# Nanobody variants against a DNA ligase D 3'-phosphoesterase domain

The target is a DNA ligase D 3'-phosphoesterase domain-containing protein.

Target sequence: MPIFVIQEHHARSNHWDFRLEKNKKLKSWAITKTPPKSKNVKRLAIQTPDHPYSYRNFEGEIKEGYGKGIVKIWDKGKYELDSWKKDKIVFHLNGNKLKGKYVLLKTNYGKAKNGWLFFKIK

Starting nanobody, numbered sequentially along the chain: EVQLLESGGGEVQPGGSLRLSCAASGFTLTGLSSSWYRQAPGKQREWVSTIFIGDLTGYAESVKGRFTISRDNAKNTLYLQMSSLRAEDTAVYYCATRGFLGGGGLGGFKEYWGQGTLVTVKP

Predicted starting complex, target first:
């Protein structure tokens, strides 16, 4: 089963990076609020560039610049893919914090060019 | 004013080398994710390389082993060292930087692009 990881970046602008293993890379989205643990919580997410698979375990301190702060793993586990479409991804997470059926749905709402909605449905 | 300015393009023979630079002003590259892209005439822009937060690097398969991305924090400059150049590497090369630059929420996420520098590898 492929992996997922969520890395929390404690910096001037806190965010979480949600990553799904696909084709030996990490498809990635940045989220500026706590990832959704329960149903009916929808988070805006920006798709960011793919990361190499080796990044899945990264934790560390960024000592300078705008990203100065601490990166730590917030959640990780396996996921089971239901469907992967251009604008909609449906999957099941089996993490320590996130468990259940989730959706990433591409949206044009707002000004964000790579904007998605991330939410739990079951 | 935020700017990214590429330089170092030019003509080179096959097998040759070039070093591209991307100087940033109005913001600091350190702690952000920075990338090189290229666009050949009549083709879509394609990803070349990224240096990520935490300084891990990634490369497109077509350039692995030939190109090296790096960043000089003191000069606030991103580099692409290109070697073993081929005719198919001919393109306009662009740098881009993405990240959260102050402000809360998704509105703090910014994406900046340079104007490009031309690399021509003679047939």
């Amino acid at each position: 089963m492929p992996i997922f990881v969520i890395q929390e970046h404690h910096a001037r602008s806190n965010h979480w990076d949600f990553r799904l293993e696909k084709n030996k890379k990490l498809k990635s989205w940045a989220i500026t609020k706590t990832p959704p643990k329960s149903k009916n919580v929808k988070r805006l997410a920006i798709q960011t560039p793919d990361h190499p698979y080796s990044y899945r375990n990264f934790e560390g301190e960024i000592k300078e610049g705008y990203g100065k702060g601490i990166v730590k793993i917030w959640d990780k586990g396996k996921y089971e893919l239901d469907s992967w479409k251009k604008d909609k991804i449906v999957f099941h997470l089996n993490g320590n914090k996130l468990k259940g059926k989730y959706v990433l749905l591409k949206t044009n709402y707002g000004k964000a060019k790579n904007g998605w909605l991330f939410f739990k449905i079951k | 004013e935020v700017q990214l300015l590429e330089s170092g393009g030019g003509e080179v023979q096959p097998g040759g080398s070039l070093r591209l630079s991307c100087a940033a002003s109005g913001f600091t590259l350190t702690g952000l994710s920075s990338s090189w892209y290229r666009q050949a005439p009549g083709k879509q822009r394609e990803w070349v390389s990224t240096i990520f937060i935490g300084d891990l690097t990634g490369y497109a398969e077509s350039v692995k082993g030939r190109f090296t991305i790096s960043r000089d924090n003191a000069k606030n400059t991103l580099y692409l060292q290109m070697s073993s150049l081929r005719a198919e590497d001919t393109a306009v090369y662009y740098c881009a930087t993405r990240g959260f630059l102050g402000g809360g929420g998704l509105g703090g996420f910014k994406e900046y692009w340079g104007q490009g520098t031309l690399v021509t590898v003679k047939p």

All structures and binding outcomes here are computed predictions, and none has been measured in an experiment.

## L56V+L101Y

The starting nanobody is the first template. L56V shortens its CDR2 residue Leu56, which lies against target Pro52 and Tyr55, and L101Y replaces CDR3 Leu101, which touches target Tyr66.

This variant ranks worse and is set aside. It cannot be placed reliably on the target, so no contacts show which mutation is responsible.

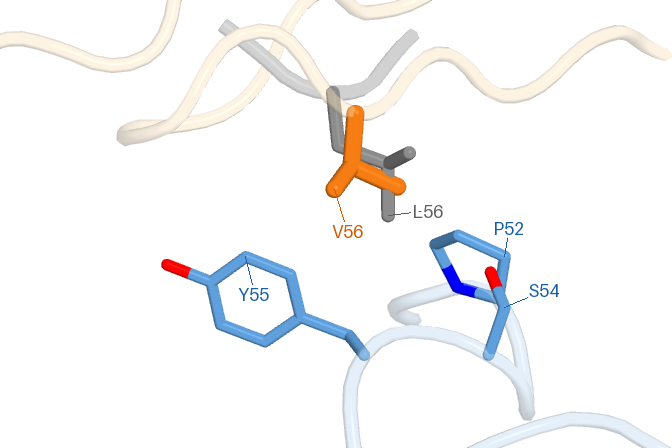
L56V beside target Pro52, Ser54 and Tyr55, with the old side chain in gray, the new one in orange and target residues in blue. Only one of the repeated predictions is pictured each time, with dashes for its possible hydrogen bonds; the text follows the consensus of the predictions, so the two can differ.

## G54L+L101Y

G54L adds a side chain at CDR2 Gly54, which grazes target Phe58 and Ile62. L101Y again replaces the leucine on target Tyr66.

Computed binding goes down sharply, with no dependable pose, and the template stays. There may be too little room for leucine at position 54, or the loop may need glycine's backbone freedom, though L101Y could share the cost.

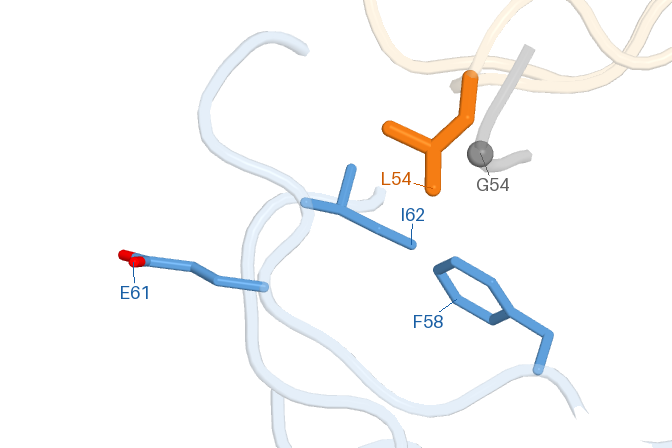
G54L near target Phe58, Glu61 and Ile62.

## L56I+R98W

L56I moves the branch point of the leucine that meets target Pro52 and Tyr55. R98W replaces CDR3 Arg98, which rests on target Pro49.

The variant is predicted to bind more tightly and becomes the template. Ile56 keeps target Tyr55 and trades Pro52 for Phe58, while Trp98 covers target His51 as well as Pro49. Binder Phe52 also gains contact with target Tyr55. A flat indole plausibly suits the proline and histidine rings better than a flexible, charged arginine, but either mutation could supply the gain.

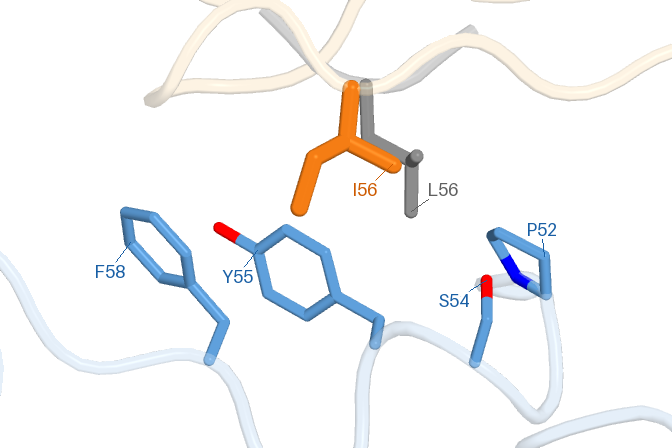
L56I among target Pro52, Ser54, Tyr55 and Phe58.

## F52L+W98Q

F52L replaces the CDR2 phenylalanine lying across target Asp50, His51, Pro52 and Tyr55. W98Q swaps the tryptophan on target Pro49 and His51 for a polar amide.

Predicted affinity decreases greatly, and neither mutation is kept. No trustworthy complex emerges. The two binder rings cover one continuous stretch of target, so removing both probably strips away much of the packing there.

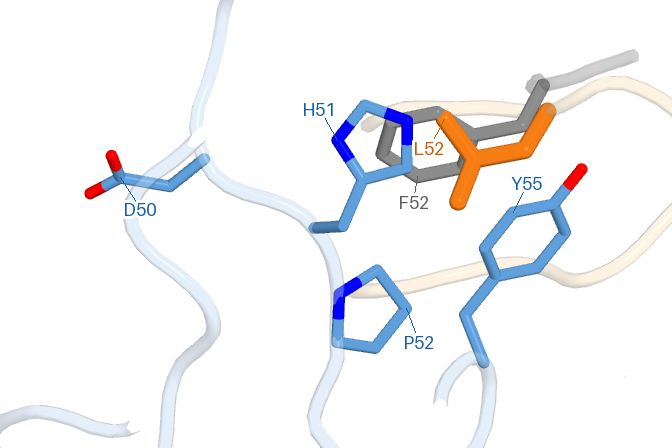
F52L with target Asp50, His51, Pro52 and Tyr55.

## T30S+G31P

In CDR1, T30S trims the threonine touching target Glu64 and Gly65. G31P replaces a glycine whose backbone hydrogen-bonds to that of target Gly67.

The pair ranks far worse than the template and is dropped. Its binding geometry is uncertain. Proline lacks an amide hydrogen and restricts the backbone, which could disrupt the pairing with target Gly67, and the lost threonine methyl may also matter.

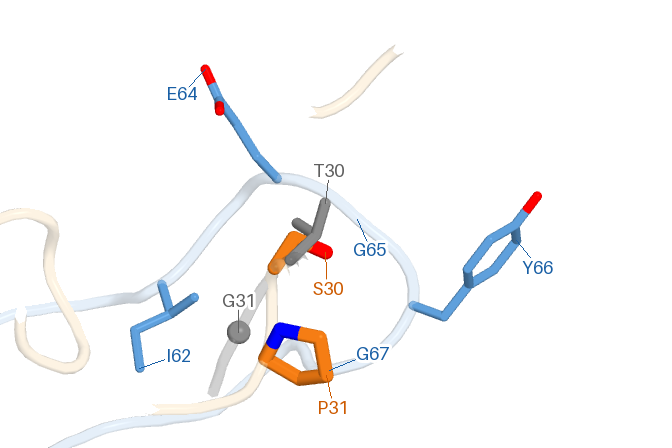
T30S+G31P alongside target Ile62, Glu64, Gly65, Tyr66 and Gly67.

## L101W+E111S

L101W enlarges the CDR3 leucine on target Tyr66. E111S removes the charge of binder Glu111, which only brushes target Asn114.

Computed binding goes up, and both mutations join the template. Trp101 stays on target Tyr66, while Ser111 makes no lasting contact. Binder Leu106 picks up target Ala45, and binder Thr30 loses target Gly65. The indole may offer Tyr66 a broader surface than leucine or tyrosine can, although the removed charge may contribute too.

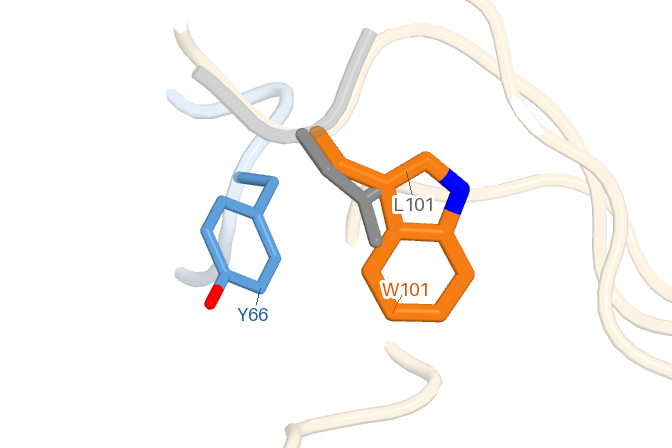
L101W against target Tyr66.

## I53F+G105R

I53F enlarges CDR2 Ile53, which contacts target His9 and Ile62 and makes a backbone hydrogen bond to target Tyr55. G105R puts arginine at CDR3 Gly105, which lightly touches target Thr32.

The predicted effect is strongly negative, so the template stands. With no reliable pose, the cause is conjecture: phenylalanine may overfill the isoleucine's site, or arginine may disturb a CDR3 shape that depends on glycine.

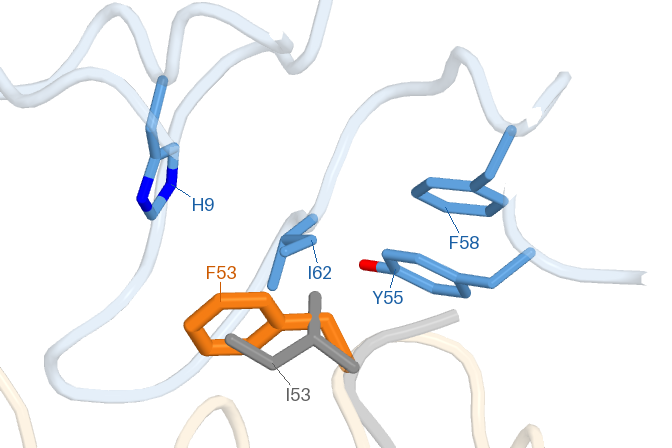
I53F among target His9, Tyr55, Phe58 and Ile62.

## G31D+I56D

G31D replaces the CDR1 glycine paired with the backbone of target Gly67. I56D places another aspartate where isoleucine meets target Tyr55 and Phe58.

This variant is predicted to bind much more weakly and is discarded, its placement unresolved. Burying a carboxylate against aromatic rings is likely to be costly, and position 31 may have trouble accepting a side chain at all.

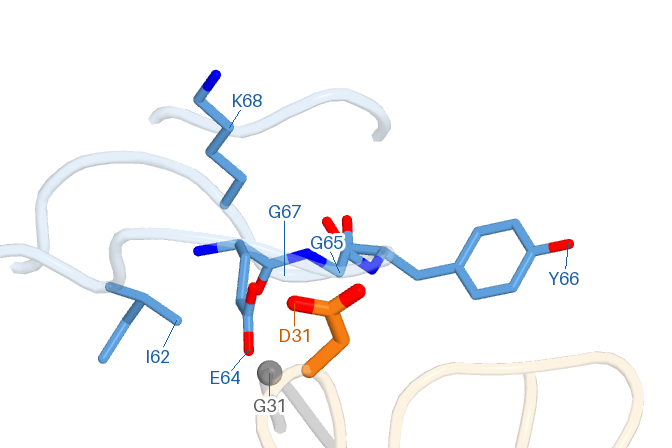
G31D, laid onto the earlier design's pose, near target Ile62 and Glu64 through Lys68.

## F52S+F100T

F52S removes the CDR2 ring on target Asp50, His51, Pro52 and Tyr55. F100T removes the CDR3 ring that sits among target Ser13, His15, Ala30 and Thr32.

The result ranks far worse and yields no convincing complex, leaving the template unchanged. Small hydroxyl side chains probably cannot fill the space these phenylalanines occupy, though their separate costs are unknown.

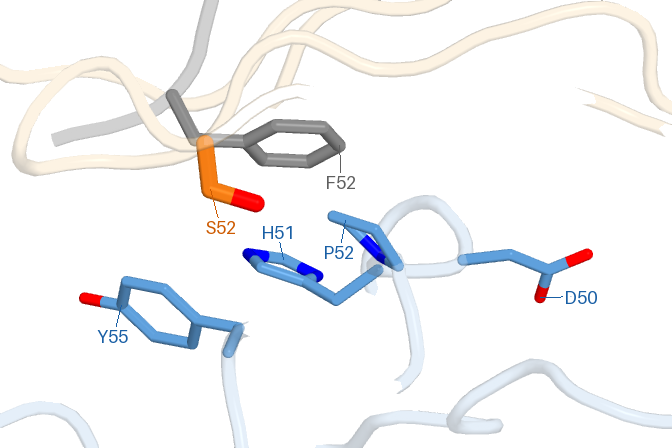
F52S beside target Asp50, His51, Pro52 and Tyr55.

## T30N+F100H

T30N changes the CDR1 threonine touching target Glu64. F100H substitutes a smaller, polar ring for the phenylalanine on target Ser13, His15, Ala30 and Thr32.

Predicted affinity decreases steeply, and the mutations go no further. The pose is too uncertain to interpret. Position 100 may need a hydrophobic ring in particular, or asparagine may fit poorly where the branched threonine sits.

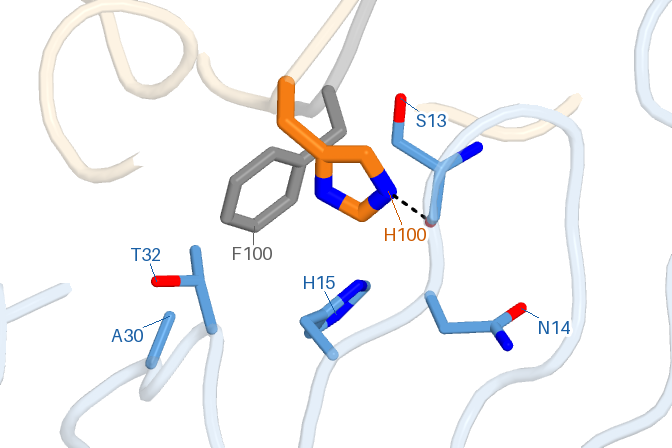
F100H with target Ser13, Asn14, His15, Ala30 and Thr32.

## I56V+G58D

I56V shortens the isoleucine on target Tyr55 and Phe58. G58D adds a carboxylate at CDR2 Gly58, which has no persistent target contact.

The predicted effect is positive, making this the new template. Asp58 forms a salt bridge with target Lys25 and rests against target Pro52. Val56 holds target Tyr55 but lets go of Phe58. The new charge pair is the likelier source of the gain, although it is not tested without the valine.

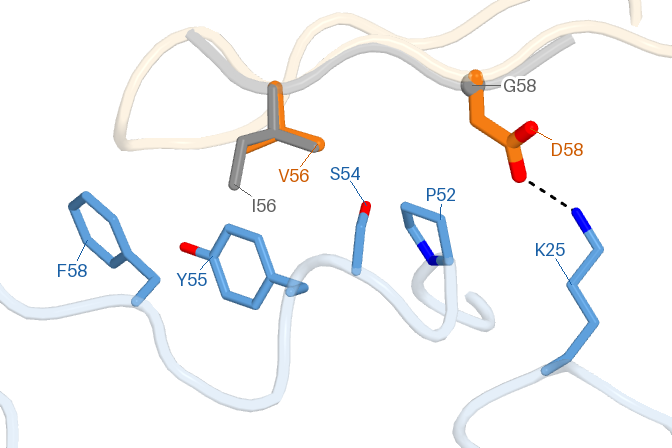
I56V+G58D with target Lys25, Pro52, Ser54, Tyr55 and Phe58.

## V56I+G105R

V56I restores isoleucine in place of the valine on target Tyr55. G105R again replaces the CDR3 glycine that grazes target Thr32.

Computed binding goes down a long way, and the template is retained. Ile56 regains target Phe58, but Arg105 finds no stable partner. Binder Leu106 loses target Thr32 and Ala45, and binder Thr30 loses a hydrogen bond to target Glu64. Since earlier templates accommodate Ile56, suspicion falls on arginine reshaping CDR3 and displacing the adjacent leucine.

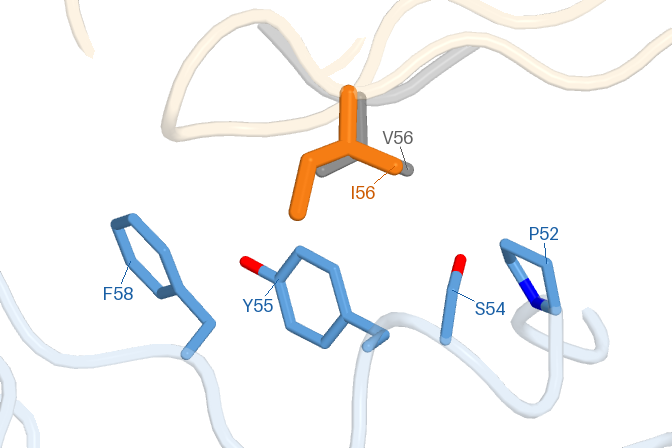
V56I near target Pro52, Ser54, Tyr55 and Phe58.

## T28H+L106N

T28H alters a CDR1 threonine in marginal contact with target Glu64 and Gly65. L106N replaces the CDR3 leucine nestled against target Thr32, Leu44, Ala45 and Ile46.

The variant ranks far worse and is not carried forward. His28 just brushes target Gly65. Asn106 touches target Ala112 but keeps only Ile46 of the original patch, probably because an amide suits that largely nonpolar surface poorly. CDR1 also loosens, losing its hydrogen bonds to target Glu64 and Gly67 and the contact of binder Leu32 with target Tyr66, so both mutations may contribute.

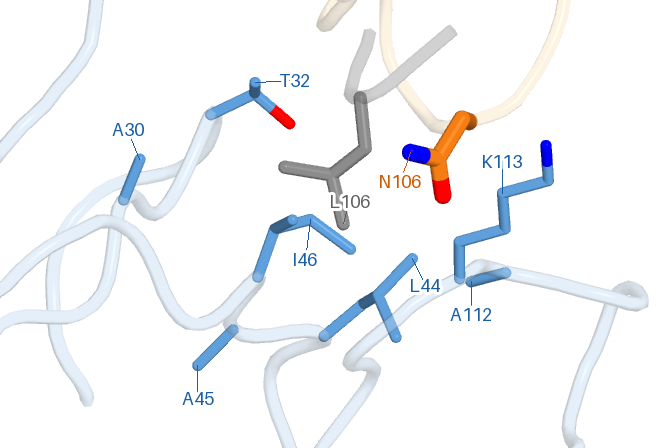
L106N with target Ala30, Thr32, Leu44, Ala45, Ile46, Ala112 and Lys113.

## L32V+D58S

L32V shortens the CDR1 leucine on target Tyr66. D58S neutralizes the aspartate that pairs with target Lys25 and touches target Pro52.

Binding is predicted to be much weaker, so the template holds. Ser58 keeps the proline contact without the salt bridge, and Val32 no longer engages the target steadily. Binder Gly31 loses its hydrogen bond, and binder Leu106 slips off target Thr32 and Ala45. Lost charge and shorter reach are both plausible causes.

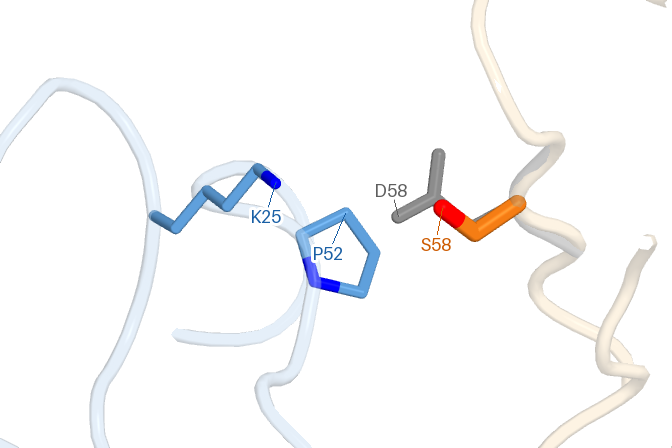
D58S beside target Lys25 and Pro52.

## V56L+F100R

V56L returns the valine on target Tyr55 to the starting leucine. F100R introduces a charge where phenylalanine meets target His15, Ala30 and Thr32.

Predicted affinity decreases markedly, and both mutations are left behind. Leu56 touches target Ser54 and Tyr55. Arg100 leaves the phenylalanine's site to hydrogen-bond with the backbone of target Ser13 and Asn14. Binder Phe109 shifts from target Thr48 to His15 and Ala30, binder Trp98 picks up Thr48, and CDR1 loses contacts with target Tyr66 and Gly67. The new hydrogen bonds apparently do not repay this disturbed packing.

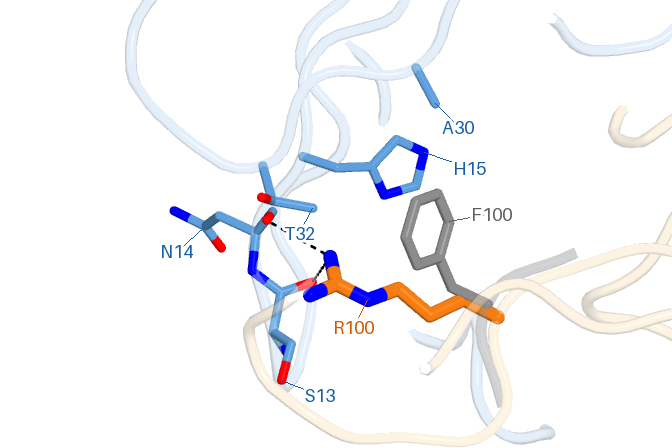
F100R among target Ser13, Asn14, His15, Ala30 and Thr32.

## F52S+D58N

F52S takes away the CDR2 ring on target Asp50, His51 and Pro52. D58N turns the aspartate that contacts target Lys25 and Pro52 into a neutral amide.

This pair ranks far worse, has no well-defined pose and is rejected. It probably sacrifices both aromatic packing and the salt bridge around target Pro52.

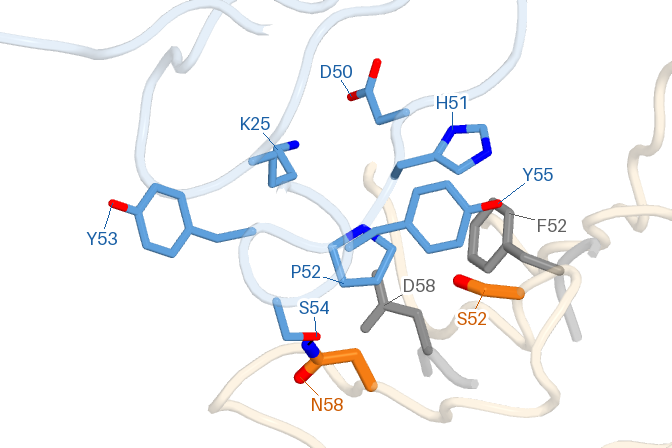
F52S+D58N with target Lys25 and Asp50 through Tyr55.

## L56V+G58D+R98W+L101W+E111S

The best design overall is the template reached with I56V+G58D. Relative to the start it carries L56V+G58D+R98W+L101W+E111S and ranks far better, with a confidently predicted interface.

Final nanobody: EVQLLESGGGEVQPGGSLRLSCAASGFTLTGLSSSWYRQAPGKQREWVSTIFIGDVTDYAESVKGRFTISRDNAKNTLYLQMSSLRAEDTAVYYCATWGFWGGGGLGGFKSYWGQGTLVTVKP

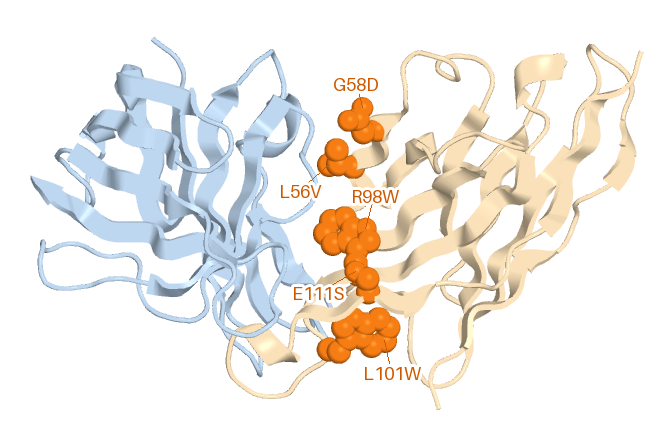
The whole final complex, with the target in pale blue, the binder in pale orange and side chains that differ from the start as orange spheres.

## What this target wants from a binder

The predictions favor broad hydrophobic and aromatic packing, supported by a few polar links. Because mutations come in pairs, preferences at single positions are inferences.

In CDR3, they favor tryptophan at 98 over target Pro49 and His51, phenylalanine at 100 against target His15, Ala30 and Thr32, and tryptophan at 101 on target Tyr66. An aliphatic Leu106 covers target Thr32 and Leu44 through Ile46. Binder Phe109 lies on target Ile46 and Thr48, and binder Gly103 makes a backbone hydrogen bond to target Ser13, but neither is varied.

In CDR2, the favored set is an aromatic Phe52 across target Asp50 through Pro52, Ile53 against target His9 and Ile62, and an acidic Asp58 facing target Lys25. Position 56 accommodates valine or isoleucine on target Tyr55, with no clear order between them. In CDR1, Thr30, Gly31 and Leu32 hold target Glu64, Gly67 and Tyr66, respectively.

The predictions argue against small or polar replacements at binder positions 52, 98, 100 and 106, a carboxylate at 56, and loss of the charge at 58. Tyrosine at 101, phenylalanine at 53 and changes at 30 or 32 appear only in variants that rank worse. Binder glycines 31, 54 and 105 are best preserved, since every variant that replaces one is predicted to bind far more weakly.